Client: The target is a putative isochorismatase from Corynebacterium: MEPITEDQLRGCVAETMKMEPAEIEVSEELYDQGMNSLQLVTVLTWLQEKGYDVSFADLAEDTRLTAWIELLDI

The starting nanobody, numbered sequentially along its chain, is: QVQLVESGGGLVQPGGRLRLSCAASGFTSAIDVIQWYRQSPGTERELVAAIILRTGRGDYGDSVKGRFTISRDNAKTTVYLEMNSLKPEDTATYYCSAHGGSTQYWGRGTQVTVSS

Here is the predicted structure of the unmutated complex.
Amino acid sequence: MEPITEDQLRGCVAETMKMEPAEIEVSEELYDQGMNSLQLVTVLTWLQEKGYDVSFADLAEDTRLTAWIELLDI
Amino acid sequence: QVQLVESGGGLVQPGGRLRLSCAASGFTSAIDVIQWYRQSPGTERELVAAIILRTGRGDYGDSVKGRFTISRDNAKTTVYLEMNSLKPEDTATYYCSAHGGSTQYWGRGTQVTVSS
Repeated sequence: MEPITEDQLRGCVAETMKMEPAEIEVSEELYDQGMNSLQLVTVLTWLQEKGYDVSFADLAEDTRLTAWIELLDI
Repeated sequence: QVQLVESGGGLVQPGGRLRLSCAASGFTSAIDVIQWYRQSPGTERELVAAIILRTGRGDYGDSVKGRFTISRDNAKTTVYLEMNSLKPEDTATYYCSAHGGSTQYWGRGTQVTVSS
């Protein structure tokens, strides 16, 4: 399995939240930008399908894209 | 391990209601969130509702918002999907799913058919 890129993660989040990728503030929590639990589950499921060993709690602890990039080591 | 068993599906007329149950067993203390998905033949699986077990917060897909309610029992081992104002478009196999740790668990599904 090849690692995802930051652009792929940003794209998944943007599509899930029905936003343009450029509209996402990477250093602000996605919860504060309108993400709900159903959308977080959607992104989590996508990450686990890509082979990442992450939990709902891992993502929910800090919903900034910069935090997720560090967590996923991408 | 976590096991999920759905029940409550059936045949109902348009405008009717059904209540689905998802009973979780095994290492259930590890479950963070339970979801309901649905799928009709020839379509992709649709995530329709999710509930955070610790807080009871539920969120919904646009297609069911205002008609479906997700909830949990006090023991946090059973999750319910109350389905009101059912439409033929709601006809699908409904699957319960859970995320616990880094693992996603699935039930075998229960059929809901909305037809005259």

Consultant: All structures and binding outcomes here are predictions from modeled complexes, not measurements.

Client: The first step is D32F+D59S+G101V. Binder Asp32 rests on target Phe56, binder Asp59 touches target Asn36 and hydrogen-bonds to Ser37, and binder Gly101 grazes target Gln48 and Val54 through Phe56. Would these mutations disrupt binding?

Consultant: Yes, predicted binding is severely disrupted. No reliable pose emerges, and no single mutation can be blamed. The starting design remains the baseline.

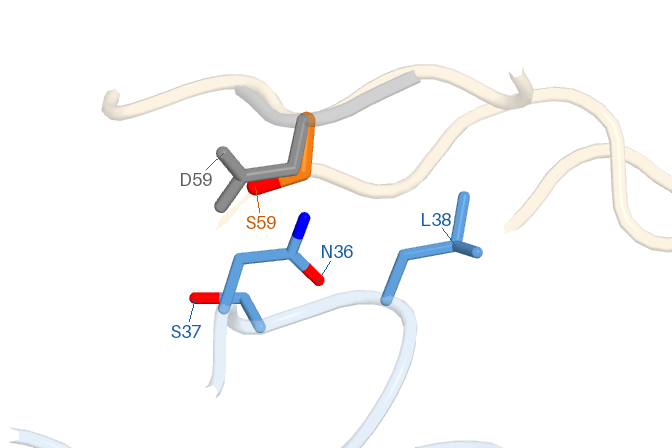
D59S overlaid on the earlier pose near target Asn36, Ser37 and Leu38, with the old side chain gray, the new one orange and target residues blue. The close-ups each come from a single predicted structure, whose polar contacts are dashed; a bond that most other predictions lack is treated as absent in the text.

Client: D59E+S102G changes binder Asp59, the partner of target Ser37, and binder Ser102, which hydrogen-bonds to target Gln48 and Asp53. What is the consequence?

Consultant: Decline, predicted to be steep. Binder Glu59 touches target Ser37 and Leu38 without hydrogen bonds, and binder Gly102 keeps only its backbone bond to Gln48. The salt bridge from binder Asp62 to target Lys18 also goes. Together these polar losses probably explain it.

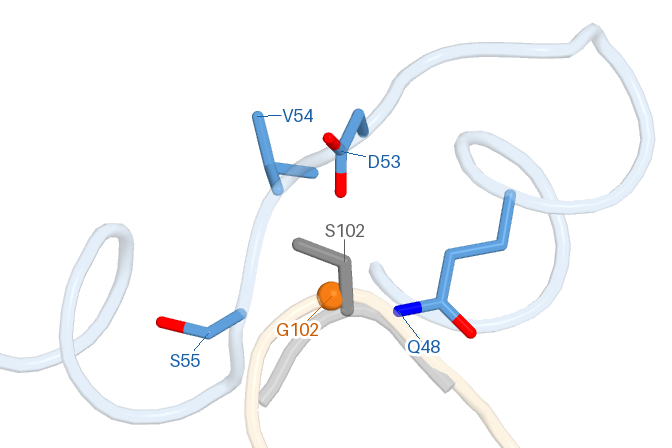
S102G beside target Gln48, Asp53, Val54 and Ser55.

Client: Binder Val33 lies against target Val41 and Phe56, while binder Ser102 bonds to target Gln48 and Asp53. Would V33R+S102T be preferred over the baseline?

Consultant: No, the baseline is predicted to bind better. The pose shifts: binder Arg33 meets target Leu44 and hydrogen-bonds to Thr45 and Gln48, while binder Thr102 moves to target Gly51. A long, charged side chain may be unable to settle on valine's hydrophobic patch.

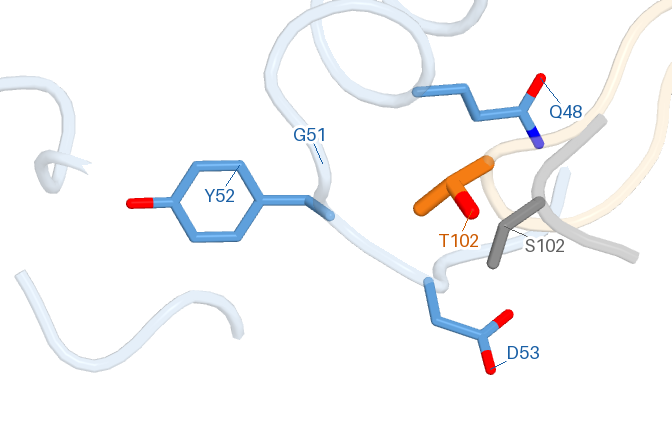
S102T near target Gln48, Gly51, Tyr52 and Asp53, with the old binder overlaid on the new pose.

Client: His99, in the binder's CDR3 loop, touches target Leu44 and hydrogen-bonds to Thr45 and Gln48. With H99V, would the complex be more or less stable?

Consultant: Much less stable, by prediction, and without a trustworthy pose. Valine is probably too short to fill histidine's place.

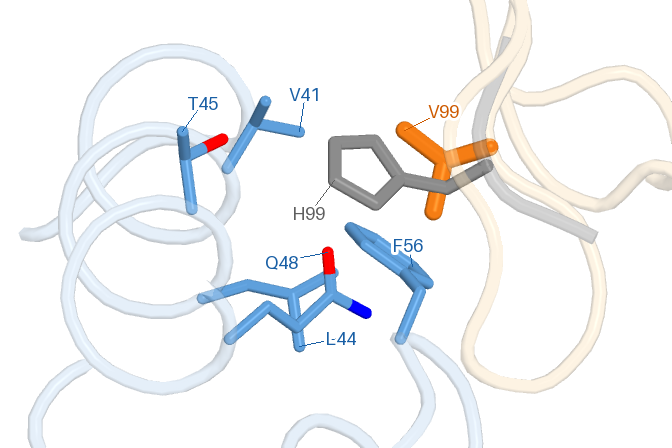
H99V with target Val41, Leu44, Thr45, Gln48 and Phe56.

Client: In V33L+R57S, binder Val33 starts against target Val41 and Phe56, and binder Arg57 only brushes target Asn36 and Ser37. Is this a gain, a loss or neutral?

Consultant: A large predicted loss. Binder Leu33 keeps both partners, Ser57 has no lasting contact, and binder His99 loses its bond to target Gln48. Leucine's bulk may nudge the interface, though removing arginine could also matter.

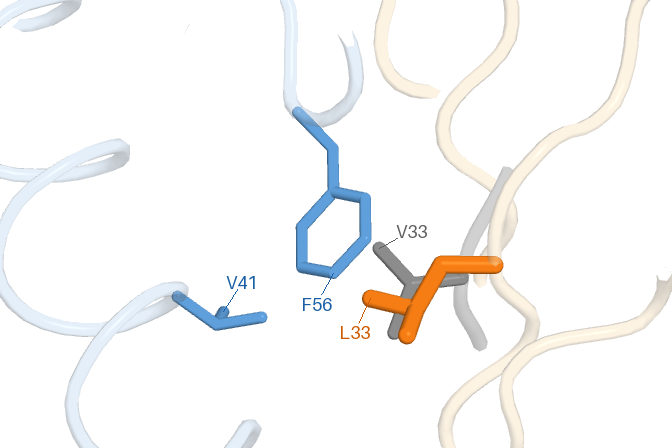
V33L beside target Val41 and Phe56.

Client: Binder Gln35 touches target Val41, and binder Asp59 bonds to the backbone and side chain of target Ser37. Is binding up, down or flat after Q35H+D59T?

Consultant: Down sharply in the prediction, with no dependable pose. Losing aspartate's hydrogen bonds is a plausible cause, but the two mutations cannot be separated.

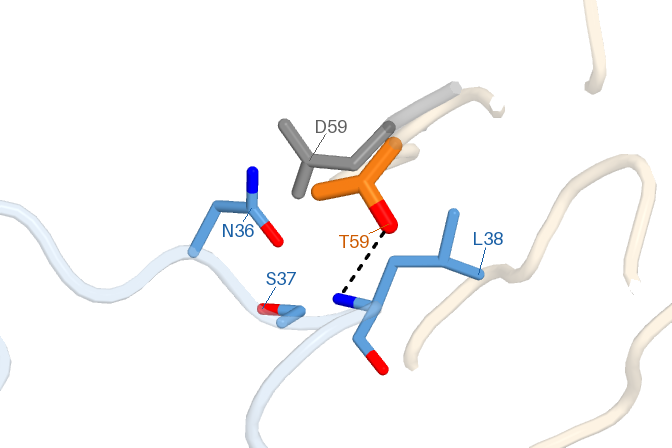
D59T with target Asn36, Ser37 and Leu38.

Client: Next is G56A+H99F+S102T. Binder Gly56 has no stable contact, His99 meets target Leu44, Thr45 and Gln48, and binder Ser102 bonds to target Gln48 and Asp53. Would this disrupt binding?

Consultant: No, it enhances predicted binding, and all three mutations enter the baseline. Binder Phe99 lies against target Leu44 and Gln48 without histidine's hydrogen bonds. Binder Thr102 keeps serine's bonds and also reaches target Val54 and Ser55. Better nonpolar packing may be responsible, although this step isolates no mutation.

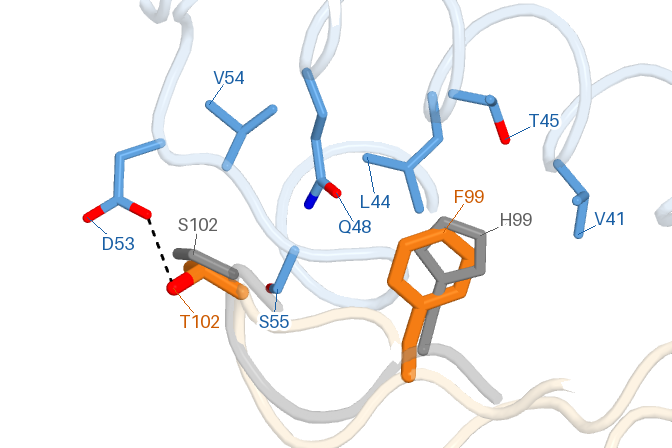
S102T and H99F among target Val41, Leu44, Thr45, Gln48, Asp53, Val54 and Ser55.

Client: Q35W+F99M replaces binder Gln35, on target Val41, and binder Phe99, on target Leu44 and Gln48. What verdict describes the effect?

Consultant: Decline, and a large one as modeled. Binder Trp35 still meets target Val41, while binder Met99 touches target Leu44, Ser55 and Phe56. The contacts offer no clear explanation; tryptophan may be too bulky, or methionine too flexible.

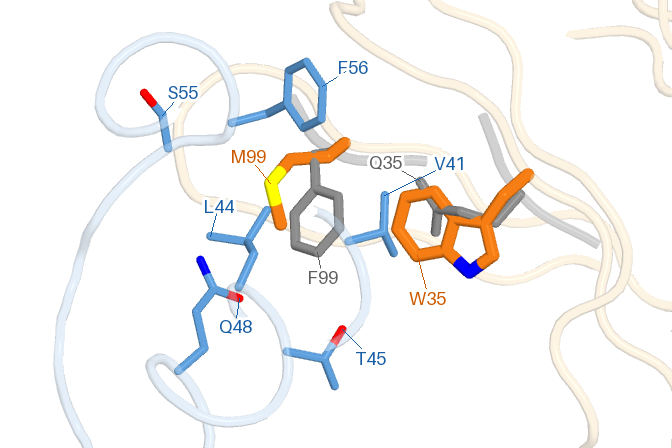
F99M and Q35W with target Val41, Leu44, Thr45, Gln48, Ser55 and Phe56.

Client: Thr55, in the binder's CDR2, has no regular target partner. Would T55S be preferred over the baseline?

Consultant: No, predicted binding is about the same, so Thr55 stays. Serine also finds no partner, which likely explains the indifference.

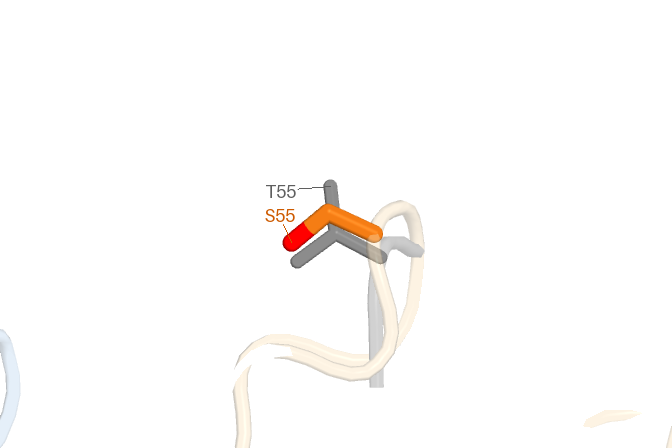
T55S, with no target residue close enough to draw.

Client: Binder Thr102 bonds to target Gln48 and Asp53 and touches Val54 and Ser55. Would the reversal T102S make the complex more or less stable?

Consultant: Less stable, the prediction says. Serine keeps the hydrogen bonds but loses target Val54 and Ser55. This isolates threonine's contribution and suggests that its extra methyl group supplies useful packing.

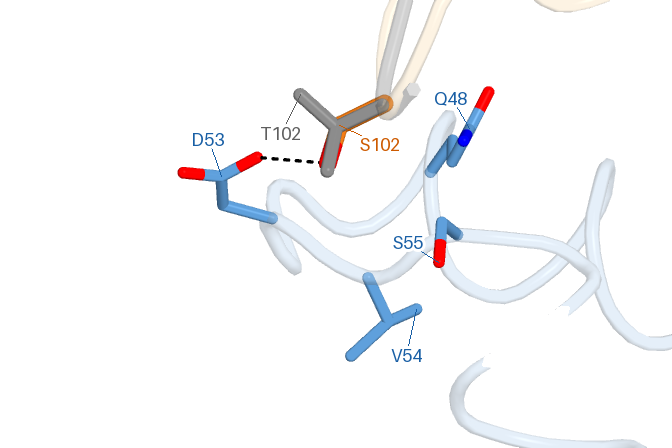
T102S beside target Gln48, Asp53, Val54 and Ser55.

Client: Binder Ala50, in CDR2, just skims target Ser37, Leu38 and Val41. Would you label A50M gain, loss or neutral?

Consultant: Loss, as predicted binding goes. Methionine presses against target Ser37 and Leu38, but binder Val33 loses target Val41, and binder Ile52 loses target Ser37. The longer side chain seems to wedge its neighbors away.

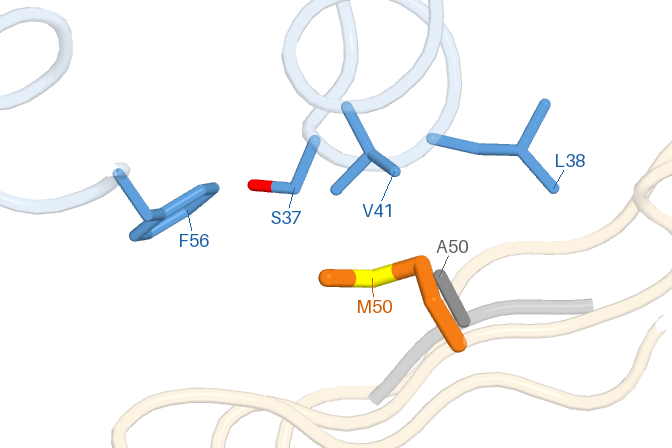
A50M with target Ser37, Leu38, Val41 and Phe56.

Client: Binder Asp59 touches target Asn36 and hydrogen-bonds to Ser37. Up, down or flat after D59R?

Consultant: Far down in predicted binding, with no credible pose. Aspartate can accept hydrogen bonds from a backbone amide and a hydroxyl, a job that long, positive arginine presumably cannot take over.

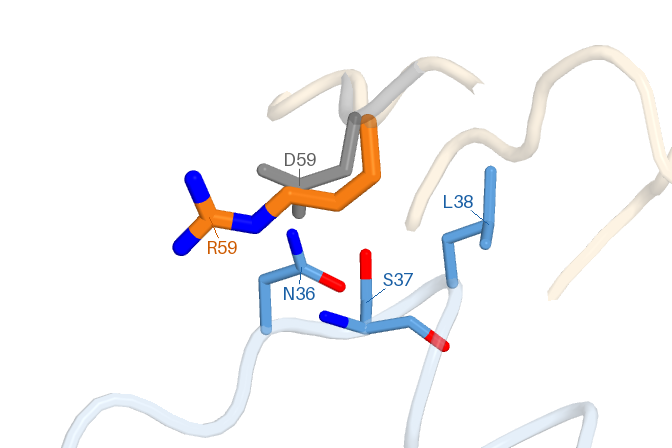
D59R overlaid on the earlier pose near target Asn36, Ser37 and Leu38.

Client: In the binder, Asp32 contacts target Phe56, Phe99 contacts target Leu44 and Gln48, and Gly101 grazes target Ser55 and Phe56. Would D32G+F99Y+G101L disrupt binding?

Consultant: Yes, severe disruption is predicted, and the pose is uncertain. Leucine may not fit where glycine sits so near the target, but either other mutation could contribute.

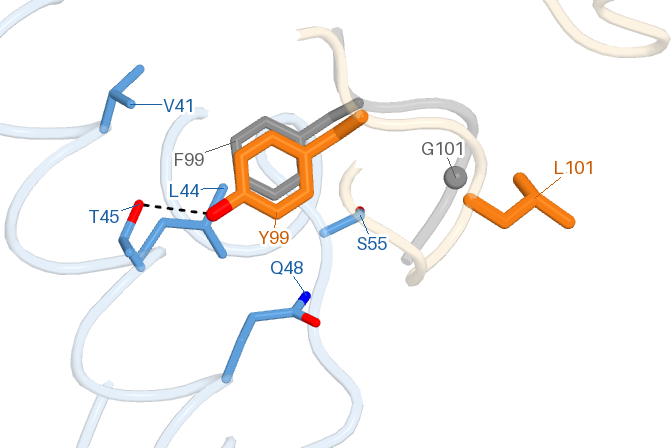
F99Y and G101L with target Val41, Leu44, Thr45, Gln48 and Ser55.

Client: D59Q puts a neutral amide where binder Asp59 meets target Asn36 and bonds to Ser37. Your verdict?

Consultant: Decline, a large one by computation. Glutamine keeps the Asn36 contact but makes no bonds to Ser37. Glutamate also lacks them despite its charge, so aspartate's short reach probably matters.

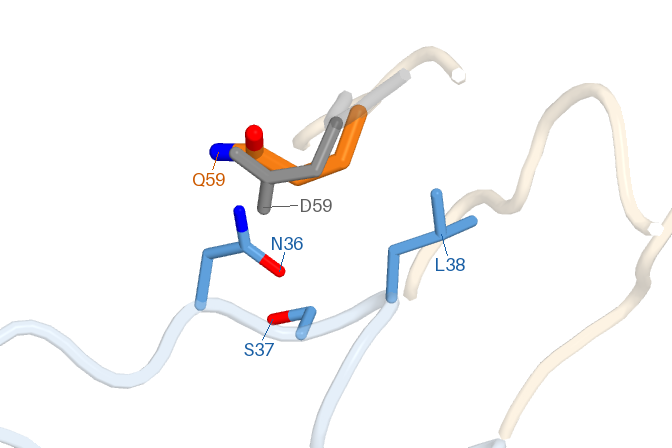
D59Q beside target Asn36, Ser37 and Leu38.

Client: Binder Ala50 lightly meets target Ser37, Leu38 and Val41, and binder Ile52 sits against target Ser37 and Phe56. Would A50L+I52F be preferred?

Consultant: No, the baseline is expected to bind far better. Both larger residues engage those same partners, but binder Asp32, Val33 and Asp59 lose their packing against target Phe56, Val41 and Asn36, respectively. As with A50M, added bulk appears to displace neighbors.

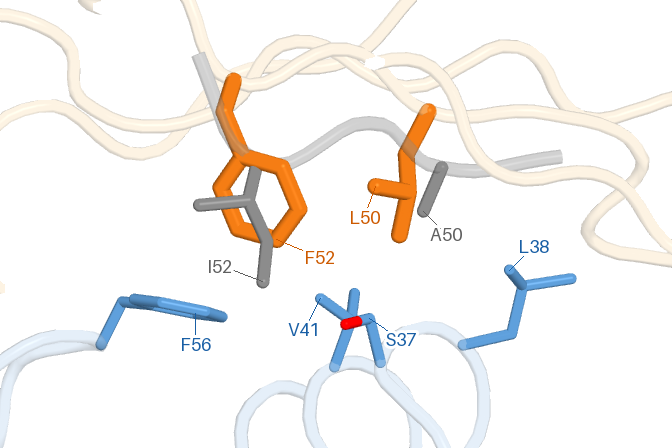
A50L and I52F with target Ser37, Leu38, Val41 and Phe56.

Client: I52V shortens binder Ile52, which touches target Ser37 and Phe56. Would the complex be more or less stable?

Consultant: More stable in the model, so I52V joins the baseline. Valine keeps Phe56 and gives up Ser37. The smaller side chain may let the surrounding interface settle more comfortably.

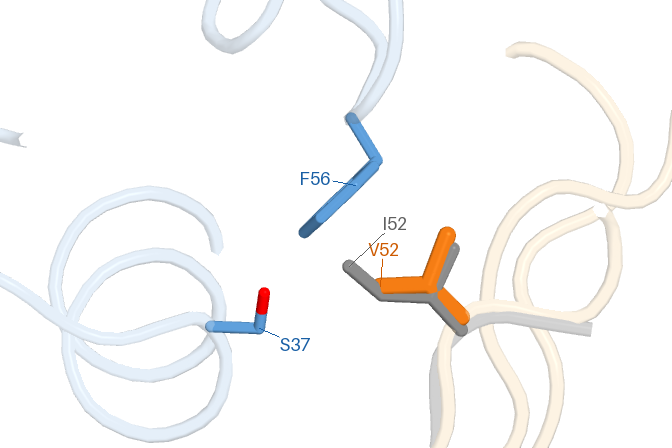
I52V beside target Ser37 and Phe56.

Client: Neither binder Ser29 in CDR1 nor Gly100 in CDR3 contacts the target consistently. Is S29L+G100A a gain, a loss or neutral?

Consultant: A predicted gain, and both mutations carry forward. Neither new residue makes a lasting contact, so contacts do not explain it. Alanine might stiffen CDR3, but neither mutation is tested alone.

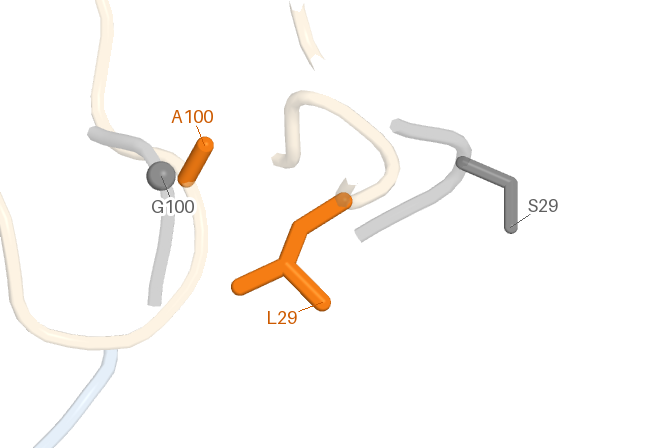
S29L and G100A, with the old binder overlaid on the new pose and no target residue close enough to draw.

Client: Binder Asp32, in CDR1, rests on target Phe56. Is binding up, down or flat after D32W?

Consultant: Down, by a wide predicted margin. Tryptophan keeps target Phe56 and adds Ala57, so contacts alone do not account for it. Its bulk or the lost charge may be costly.

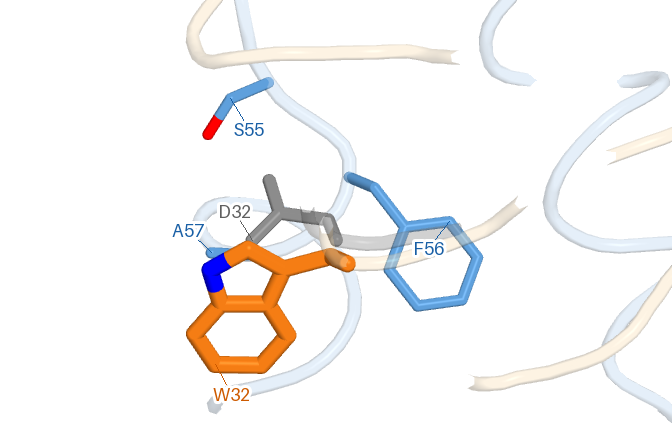
D32W with target Ser55, Phe56 and Ala57.

Client: Binder Asp32 and Val33 share target Phe56, Val33 also meets target Val41, and binder Arg57 brushes target Asn36 and Ser37. Would D32K+V33A+R57N disrupt binding?

Consultant: Yes, predicted binding suffers greatly, and no convincing pose emerges. Reversing a charge and trimming a hydrophobic contact could both hurt, but the mutations' shares are unknown.

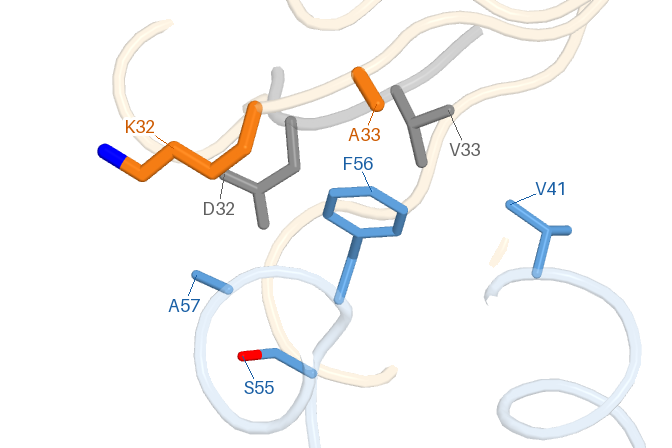
D32K and V33A with target Val41, Ser55, Phe56 and Ala57.

Client: Which design is best overall?

Consultant: The one carrying S29L+I52V+G56A+H99F+G100A+S102T, predicted to bind far better than the start, with a confidently modeled interface: QVQLVESGGGLVQPGGRLRLSCAASGFTLAIDVIQWYRQSPGTERELVAAIVLRTARGDYGDSVKGRFTISRDNAKTTVYLEMNSLKPEDTATYYCSAFAGTTQYWGRGTQVTVSS

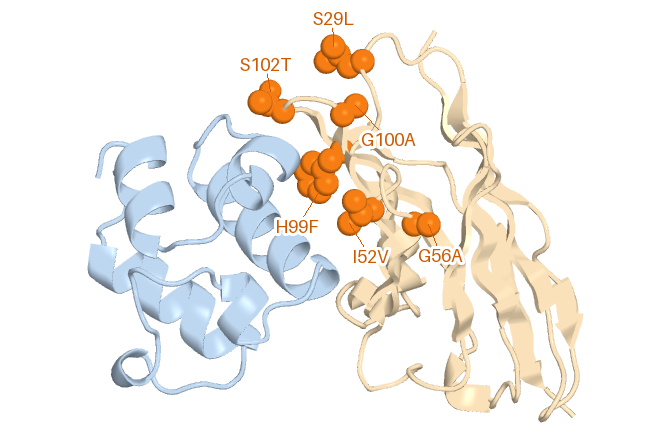
The final complex, with the target pale blue, the binder pale orange and side chains that differ from the start as orange spheres.

Client: What does this target want from a binder?

Consultant: The predictions favor modestly sized side chains against target Leu38, Val41 and Phe56, supplied by binder Asp32, Val33, Gln35, Leu47, Ala50 and Val52. In CDR3, they favor threonine at 102, which bonds to target Gln48 and Asp53 while touching Val54 and Ser55. A ring at binder position 99 seems to suit target Leu44, though phenylalanine's benefit is never isolated. The other polar anchors are acidic: binder Asp59 at the backbone of target Ser37, and binder Asp62 paired with target Lys18.

They disfavor replacing binder Asp59, shrinking position 99 to valine, or adding bulk at 32 or 50. Larger residues at 33, 35, 52 and 101 also fare poorly, though only combined mutations test them. Overall, the predictions favor small adjustments that preserve the existing fit over big side chains that reach for more contacts.